The target is a GHKL domain-containing protein from Bacteroidota.

Target sequence: MSLSDLLRYQLYDSARPEVLLTSDIHFLNDCLNLEKIRRDHFDFTISKEGQISGIQVPPFLFITFVENAIKHSLDPDHISYVQVYFHIIGSILIFTCINSKPVKEMRADNPGGLGLINVKRRLELLFGTKHELLINETEDLYTVKLTIKL

Starting binder sequence: NKKIKKLNKKFKKDLEKILEKYKGSPAVDVLLKFGDVVDYYVLDYDLLDDKALEIIDEFFEKLEKQYSPEDYPLFSYVKMASHSWINAIKKLKQ

A model of the two together, with the target as the first chain:
Amino acid sequence: MSLSDLLRYQLYDSARPEVLLTSDIHFLNDCLNLEKIRRDHFDFTISKEGQISGIQVPPFLFITFVENAIKHSLDPDHISYVQVYFHIIGSILIFTCINSKPVKEMRADNPGGLGLINVKRRLELLFGTKHELLINETEDLYTVKLTIKL
Amino acid sequence: NKKIKKLNKKFKKDLEKILEKYKGSPAVDVLLKFGDVVDYYVLDYDLLDDKALEIIDEFFEKLEKQYSPEDYPLFSYVKMASHSWINAIKKLKQ
């Protein structure tokens, strides 16, 4: 399959004001699979619970979180991973993205600072009080939990 | 080698033509033209080296200057997809 065929399929879905959640999950799976092929010590999971099919969301809600998780999990010497969860409970969507942290993180860059500010602003514009974004960081893990009332 | 160096120069020139010709177009349309150019050089001419990947990165740096930050996640996706697709083609040809 050519790159243009791949992009035509993916980009037309993403140009719409809303996309199927299942299409976004498929896209994230492709990104994570490619990262697994590129890195020797990287693994991932995508877990889904509840009625996922037919759910529509604004495009690009999740890619920035997953891209950040991939970037910040990089550890050439140890196992690294990204875990993505989608859970539909009635009209509530819960997205969770967990990434491992490198063992020898010598210097804290702030790679999510400006990108995260833009994401928070977009979430406020799209959902207002119908969303909650929680970020929790431990010594070993970075966790993003986004709750959206659909 | 000199053949690959000439291909990379032409690849870069063709990507820069997209930025000029389609300035102001919807981002999706520009990205589809980008895909057509990458297909041409990778599939027809086996342009699979690290310089080609650098040229793709430079294209997206310039593209971002023409669009608002709301399009940047889409650009990140296409850039990542193109790198990974090129690497997949490279592995198949080994």
């Amino acid at each position: 399959m050519s790159l243009s065929d791949l992009l035509r399929y993916q980009l037309y879905d993403s140009a719409r004001p809303e996309v199927l959640l299942t299409s976004d999950i498929h896209f994230l799976n492709d990104c994570l699979n490619l990262e697994k092929i590129r890195r020797d010590h990287f693994d991932f999971t995508i877990s889904k619970e509840g009625q996922i099919s037919g759910i529509q969301v604004p495009p690009f809600l999740f890619i920035t979180f997953v891209e950040n998780a991939i970037k910040h999990s990089l550890d050439p010497d140890h196992i690294s991973y990204v875990q993505v969860y989608f859970h539909i409970i009635g009209s509530i969507l819960i997205f969770t993205c967990i990434n491992s942290k490198p063992v020898k993180e010598m210097r804290a860059d702030n790679p999510g600072g400006l990108g995260l500010i833009n994401v928070k602003r977009r979430l406020e514009l799209l959902f207002g009080t119908k969303h909650e974004l929680l970020i929790n960081e431990t010594e070993d893990l970075y966790t993003v939990k986004l709750t959206i009332k659909l | 080698n000199k053949k690959i160096k000439k291909l990379n120069k032409k690849f870069k020139k063709d990507l820069e033509k997209i930025l000029e010709k389609y300035k102001g177009s919807p981002a999706v349309d520009v990205l589809l033209k980008f895909g057509d150019v990458v297909d041409y050089y990778v599939l027809d001419y086996d342009l699979l080296d690290d310089k080609a990947l650098e040229i793709i990165d430079e294209f997206f740096e310039k593209l971002e200057k023409q669009y608002s930050p709301e399009d940047y996640p889409l650009f990140s996706y296409v850039k990542m997809a193109s790198h990974s697709w090129i690497n997949a083609i490279k592995k198949l040809k080994q």

All structures and outcomes here are computed predictions, and none is confirmed by experiment.

## Variant 1: position 87

Does the binder edit p.Asn87Lys leave affinity intact?

Result: No, predicted affinity drops. Asn87, in helix 4, has no steady target contact, and with lysine the binder cannot be placed reliably, so contacts offer no explanation. The starting design remains the parent.

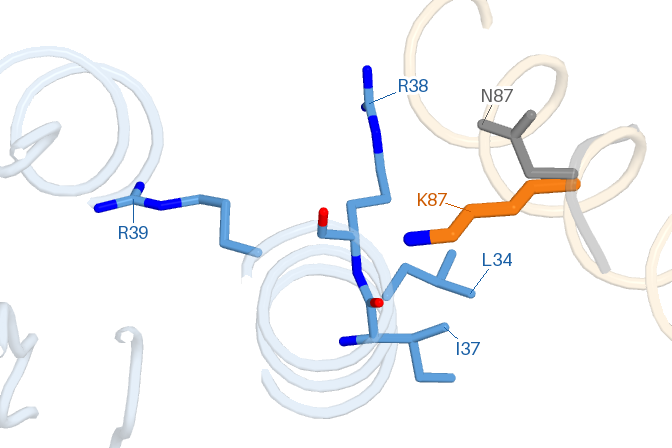
p.Asn87Lys overlaid on the parent's pose near target Leu34, Ile37, Arg38 and Arg39, with the old side chain gray, the new orange and the target blue. Dashes in these pictures mark polar contacts in a single prediction; the description keeps to bonds found in a majority of the models.

## Variant 2: position 15

Would p.Leu15Asn hurt binding?

Result: Yes, it is predicted to hurt badly. Leu15, in helix 1, has no regular contact with the target, yet the pose becomes uncertain. A polar replacement may weaken the binder's own core.

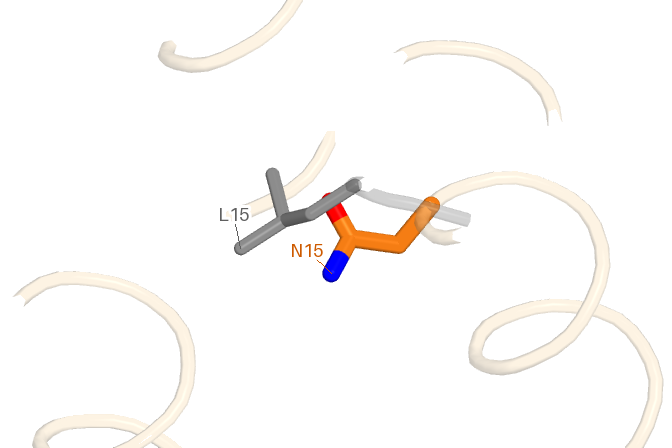
p.Leu15Asn overlaid on the parent's pose, with no target residue nearby.

## Variant 3: positions 31 and 39

If p.Leu31Arg and p.Asp39Glu were the only differences, would binding stay the same?

Result: No, predicted binding falls sharply. In helix 2, Leu31 grazes target Leu7 and Leu11, while Asp39 hydrogen-bonds to Ser4 and the Leu3 and Ser4 backbone. No dependable pose remains. Charge beside leucines or a longer acid could each be responsible.

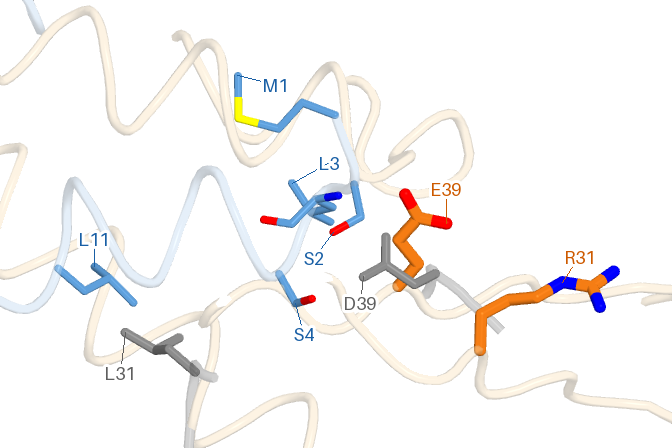
p.Leu31Arg and p.Asp39Glu overlaid on the parent's pose near target Met1 to Ser4 and Leu11.

## Variant 4: positions 31 and 85

Are p.Leu31Val and p.Trp85Tyr likely to make the binder stickier?

Result: No, predicted binding is about unchanged. Valine grazes the same leucines. In helix 4, tyrosine keeps Trp85's packing on target Ser2 and Leu3 but loses its hydrogen bond to the Met1 backbone. New hydrogen bonds elsewhere may compensate. Neither edit is kept.

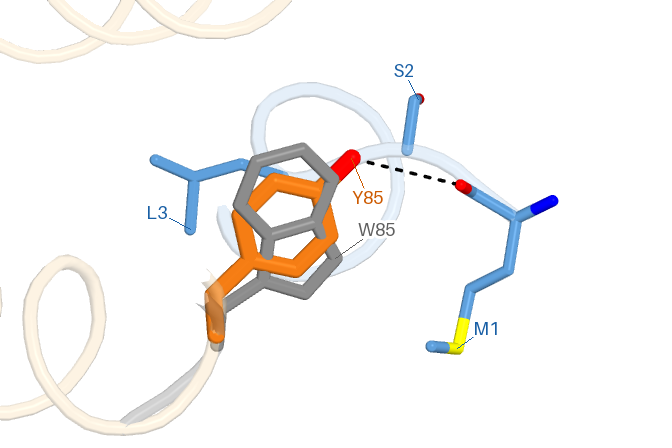
p.Trp85Tyr near target Met1, Ser2 and Leu3, with the parent overlaid on the new pose.

## Variant 5: positions 73 and 84

How do p.Pro73Lys and p.Ser84Trp affect the bound state?

Result: It is predicted to be destabilised. In helix 4, Pro73 brushes target Phe60, Ile63 and Thr64, and Ser84 brushes Leu34. The larger replacements may crowd these spots, but the pose is too uncertain to tell.

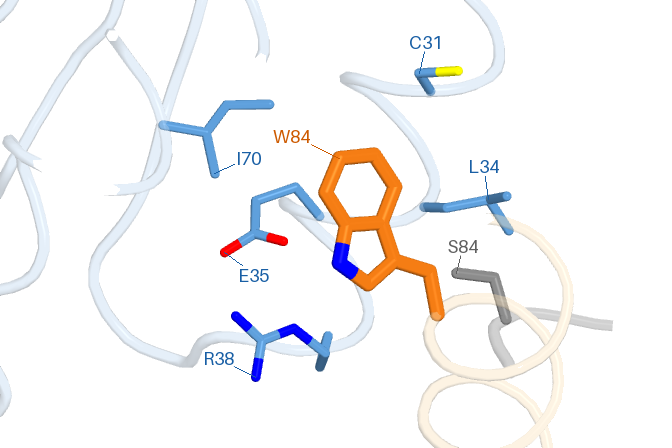
p.Ser84Trp near target Cys31, Leu34, Glu35 and Arg38.

## Variant 6: positions 31, 80 and 84

Is it true that p.Leu31Ile, p.Met80Arg and p.Ser84Ala leave binding unaffected?

Result: No, predicted binding drops steeply, leaving no reliable pose. Met80, in helix 4, rests against target Cys31 and Glu67. Burying arginine there could be costly, though the other edits may contribute.

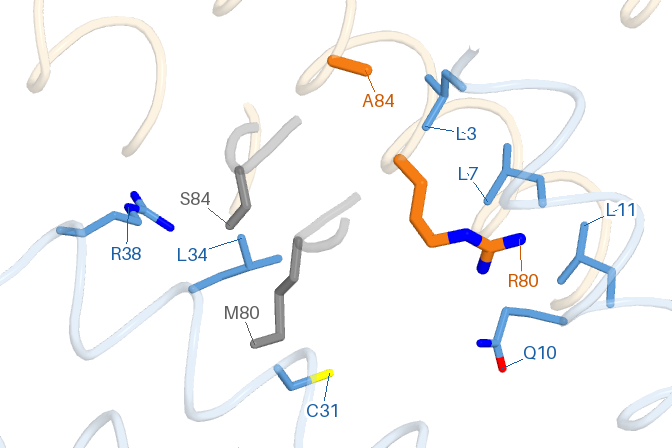
p.Met80Arg and p.Ser84Ala overlaid on the parent's pose near target Leu7, Cys31 and Leu34.

## Variant 7: positions 51 and 74

Do p.Lys51Glu and p.Leu74Met leave affinity intact?

Result: Predicted affinity actually increases, and this becomes the parent. Position 51, in helix 3, has no steady target contact either way. Met74, in helix 4, meets target Leu11 and Phe60 as leucine does, and binder Val28 gains Tyr12. Flexible methionine may fit better, but neither edit is tested alone.

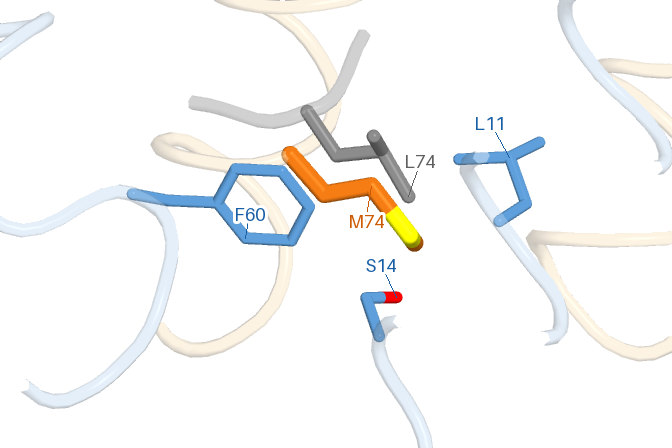
p.Leu74Met near target Leu11, Ser14 and Phe60.

## Variant 8: positions 39, 53 and 85

Would p.Asp39Thr, p.Leu53Met and p.Trp85Phe hurt binding?

Result: Yes, they are predicted to hurt. Threonine keeps the hydrogen bonds to target Ser4 but loses Leu3, and phenylalanine cannot hydrogen-bond to Met1. Position 53, in helix 3, still only skims Arg38. A looser hold on the target's N-terminus is a plausible cause.

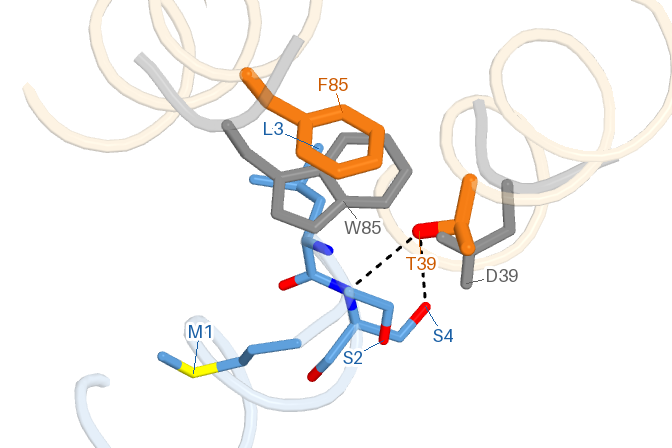
p.Asp39Thr and p.Trp85Phe near target Met1 to Ser4.

## Variant 9: positions 46, 80 and 81

If only p.Asp46Gly, p.Met80Phe and p.Ala81Met differed from the parent, would binding stay the same?

Result: No, it is predicted to increase, and all three carry forward. The pose shifts. Phe80 keeps target Cys31 and Glu67, trading Phe27 and Ile63 for Ile70. Ala81 touches Phe27, whereas Met81 reaches Leu7, Cys31 and Leu34. Loop position 46 makes no steady contact. Fuller hydrophobic packing probably helps.

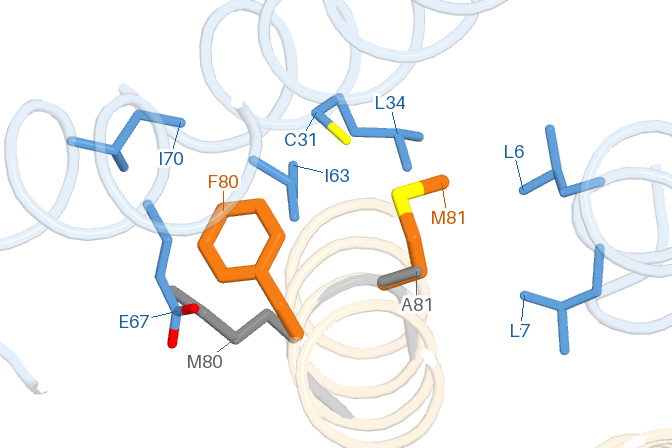
p.Met80Phe and p.Ala81Met near target Leu7, Cys31, Leu34 and Ile70, with the parent overlaid on the new pose.

## Variant 10: position 87

Is p.Asn87Lys likely to make this parent stickier?

Result: Yes, it is predicted to be stickier, and the edit is kept. Asn87 now lies against target Arg38, as does lysine despite their like charges. Binder Tyr77 and Ser84 gain hydrogen bonds to target Gln10 and Glu35. The shifted pose may explain the reversal from variant 1.

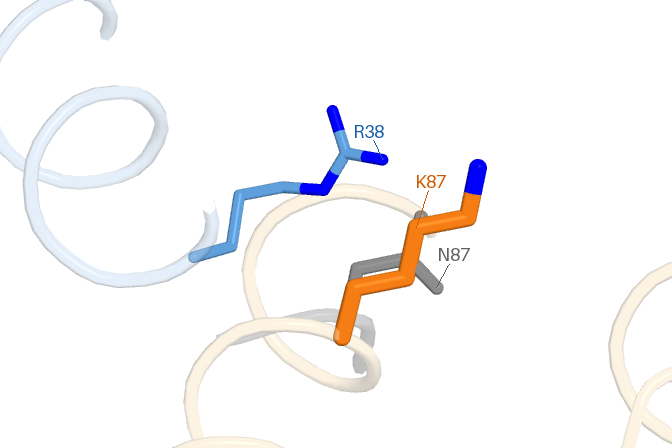
p.Asn87Lys beside target Arg38.

## Variant 11: positions 35 and 73

How do p.Gly35Ile and p.Pro73Val affect the bound state?

Result: It is predicted to be stabilised, giving a new parent. In helix 2, Gly35 offers a backbone hydrogen bond to target Ser4, whereas isoleucine packs against Leu3, Ser4 and Leu7. Val73 keeps Phe60 but loses Arg122. The added nonpolar contact seems to outweigh several lost hydrogen bonds to Ser4.

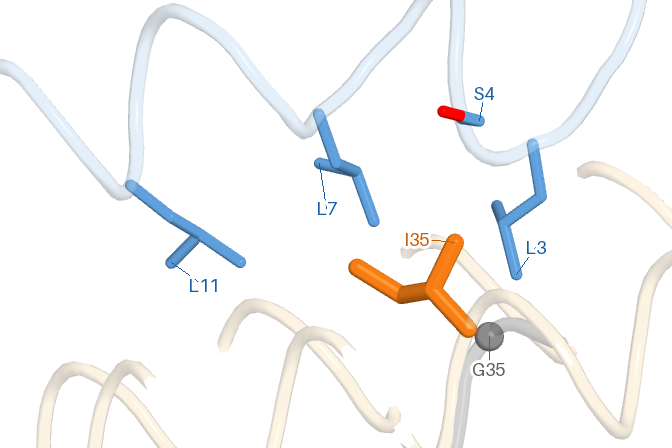
p.Gly35Ile near target Leu3, Ser4, Leu7 and Leu11.

## Variant 12: positions 43 and 85

Is it true that p.Leu43His and p.Trp85Val leave binding unaffected?

Result: No, predicted binding falls heavily. Valine retains target Leu3 and Leu34 but loses Ser2, Leu6 and the Met1 hydrogen bond. His43, in helix 2, keeps Ser2 and bonds to Met1, apparently without making up for the missing ring.

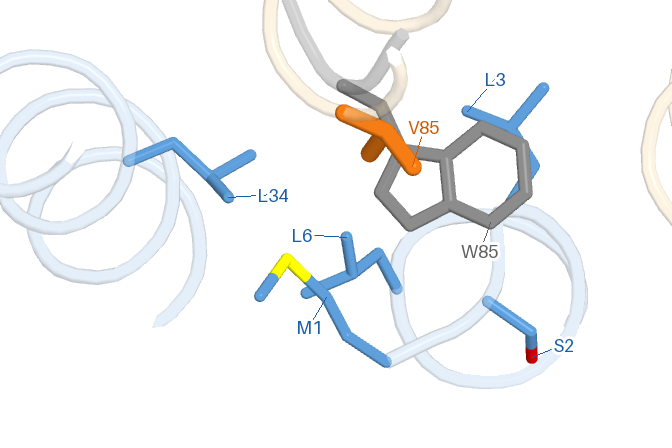
p.Trp85Val near target Met1, Ser2, Leu3, Leu6 and Leu34.

## Variant 13: positions 31, 32 and 91

Do p.Leu31Ile, p.Leu32Met and p.Lys91Leu leave affinity intact?

Result: No, predicted affinity plunges, with no trustworthy pose. In the parent, Leu31 touches target Leu11, and Leu32 covers Arg8, Leu11 and Tyr12. Lys91, in helix 4, forms a salt bridge with Asp40 that leucine cannot make. Any of the three edits could matter.

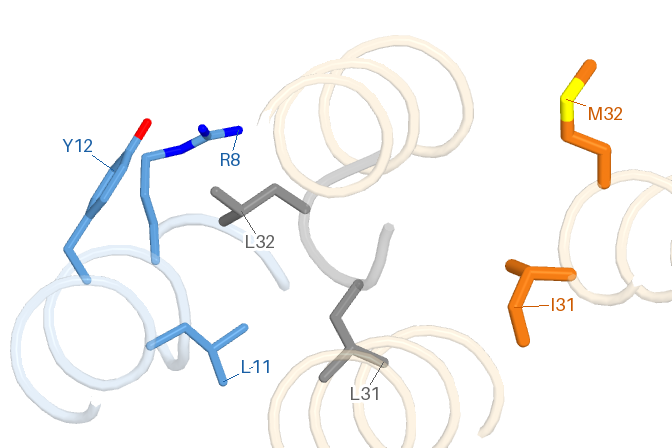
p.Leu31Ile and p.Leu32Met overlaid on the parent's pose near target Arg8, Leu11 and Tyr12.

## Variant 14: positions 84 and 92

Would p.Ser84Glu and p.Leu92Ile hurt binding?

Result: No, little effect is predicted, and the parent stays. Glu84 gains a salt bridge with target Arg38 but replaces serine's hydrogen bond to Glu35 with a like-charge encounter, so the effects may cancel. Position 92, in helix 4, still touches Ile37.

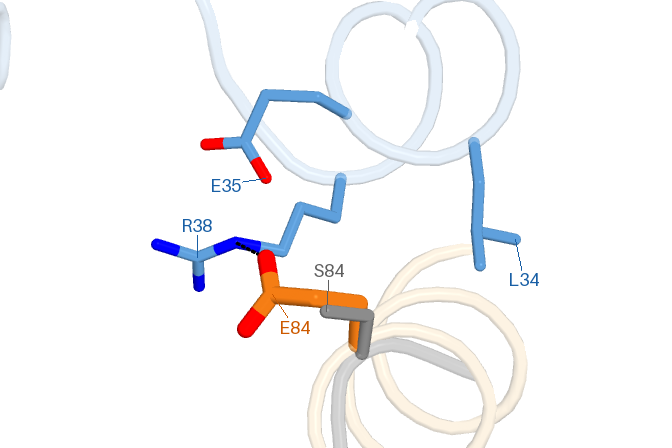
p.Ser84Glu near target Leu34, Glu35 and Arg38.

## Variant 15: positions 31, 73 and 87

If p.Leu31Ser, p.Val73Asp and p.Lys87Glu were the only differences, would binding stay the same?

Result: Yes, about the same in prediction, so none is kept. Asp73 retains target Phe60 and adds a salt bridge with Arg122, and Glu87 removes the like charge beside Arg38. Weaker Leu11 packing by Ser31 and Leu32 may offset this.

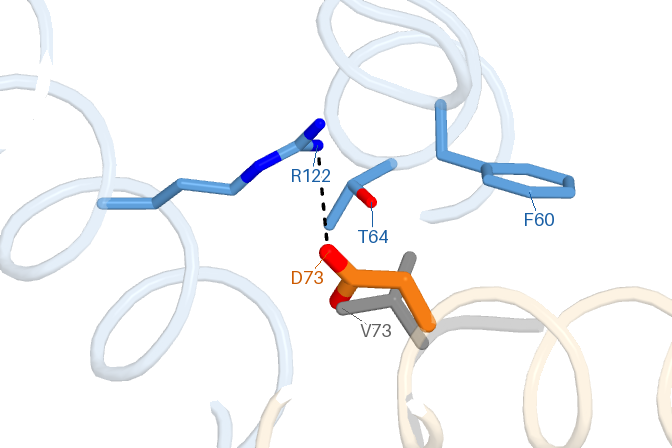
p.Val73Asp near target Phe60, Thr64 and Arg122.

## Variant 16: position 74

Is p.Met74Asp likely to make the binder stickier?

Result: No, it is predicted to be far less sticky. Aspartate keeps target Phe60 but loses Leu11, and binder Tyr77 loses its hydrogen bond to Gln10. A short, charged side chain probably suits this hydrophobic patch poorly.

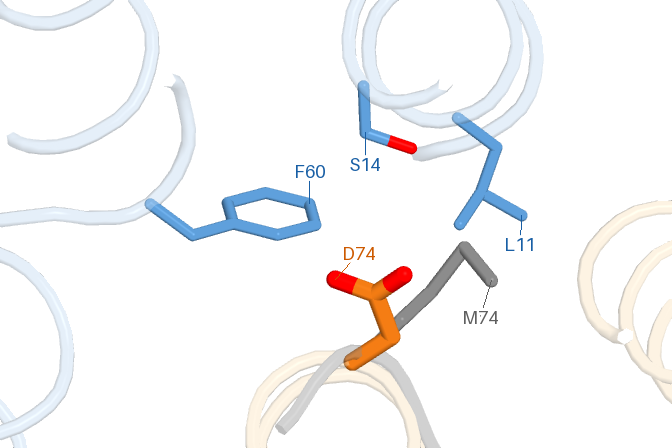
p.Met74Asp near target Leu11, Ser14 and Phe60.

## Variant 17: positions 31, 39 and 92

How do p.Leu31Tyr, p.Asp39Glu and p.Leu92Met affect the bound state?

Result: It is predicted to be strongly destabilised. Tyr31 and Met92 keep target Leu11 and Ile37, respectively. Glu39 holds the backbone hydrogen bonds and adds one to Ser4, but both it and binder Leu43 lose Ser2. These modest changes do not fully explain the drop.

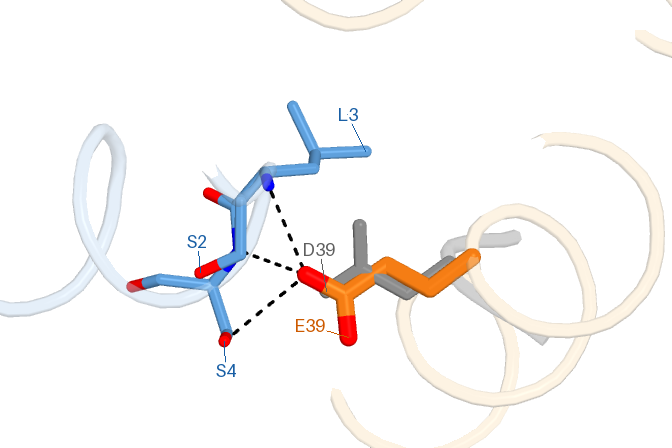
p.Asp39Glu near target Ser2, Leu3 and Ser4.

## What the target wants

The best design is variant 11, predicted to bind far better than the start. It carries p.Gly35Ile, p.Asp46Gly, p.Lys51Glu, p.Pro73Val, p.Leu74Met, p.Met80Phe, p.Ala81Met and p.Asn87Lys.

Final sequence: NKKIKKLNKKFKKDLEKILEKYKGSPAVDVLLKFIDVVDYYVLDYGLLDDEALEIIDEFFEKLEKQYSPEDYVMFSYVKFMSHSWIKAIKKLKQ

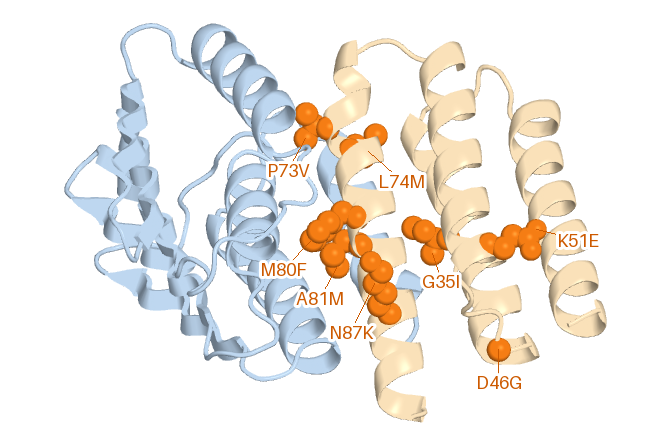
The final complex, with the target pale blue, the binder pale orange and changed side chains as orange spheres.

The predictions favor hydrophobic faces on binder helices 2 and 4. Leu32, Ile35, Met74 and Tyr77 cover target Leu3, Leu7, Leu11 and Phe60, while Phe80 and Met81 cover Cys31, Leu34 and Ile70. At the target's N-terminus, they favor Asp39 for backbone hydrogen bonds and a large aromatic at 85, with tryptophan retained and tyrosine tolerated in one variant. Binder Lys91 pairs with target Asp40. Positions 73, 84 and 87 can accept acids, though without a net predicted gain.

The single edits warn against aspartate at 74 and asparagine at 15, and show that lysine at 87 depends on its context. With less certainty, because the edits come in groups, the predictions disfavor replacing Asp39, valine at 85, arginine at 80, and isoleucine, arginine or tyrosine at 31.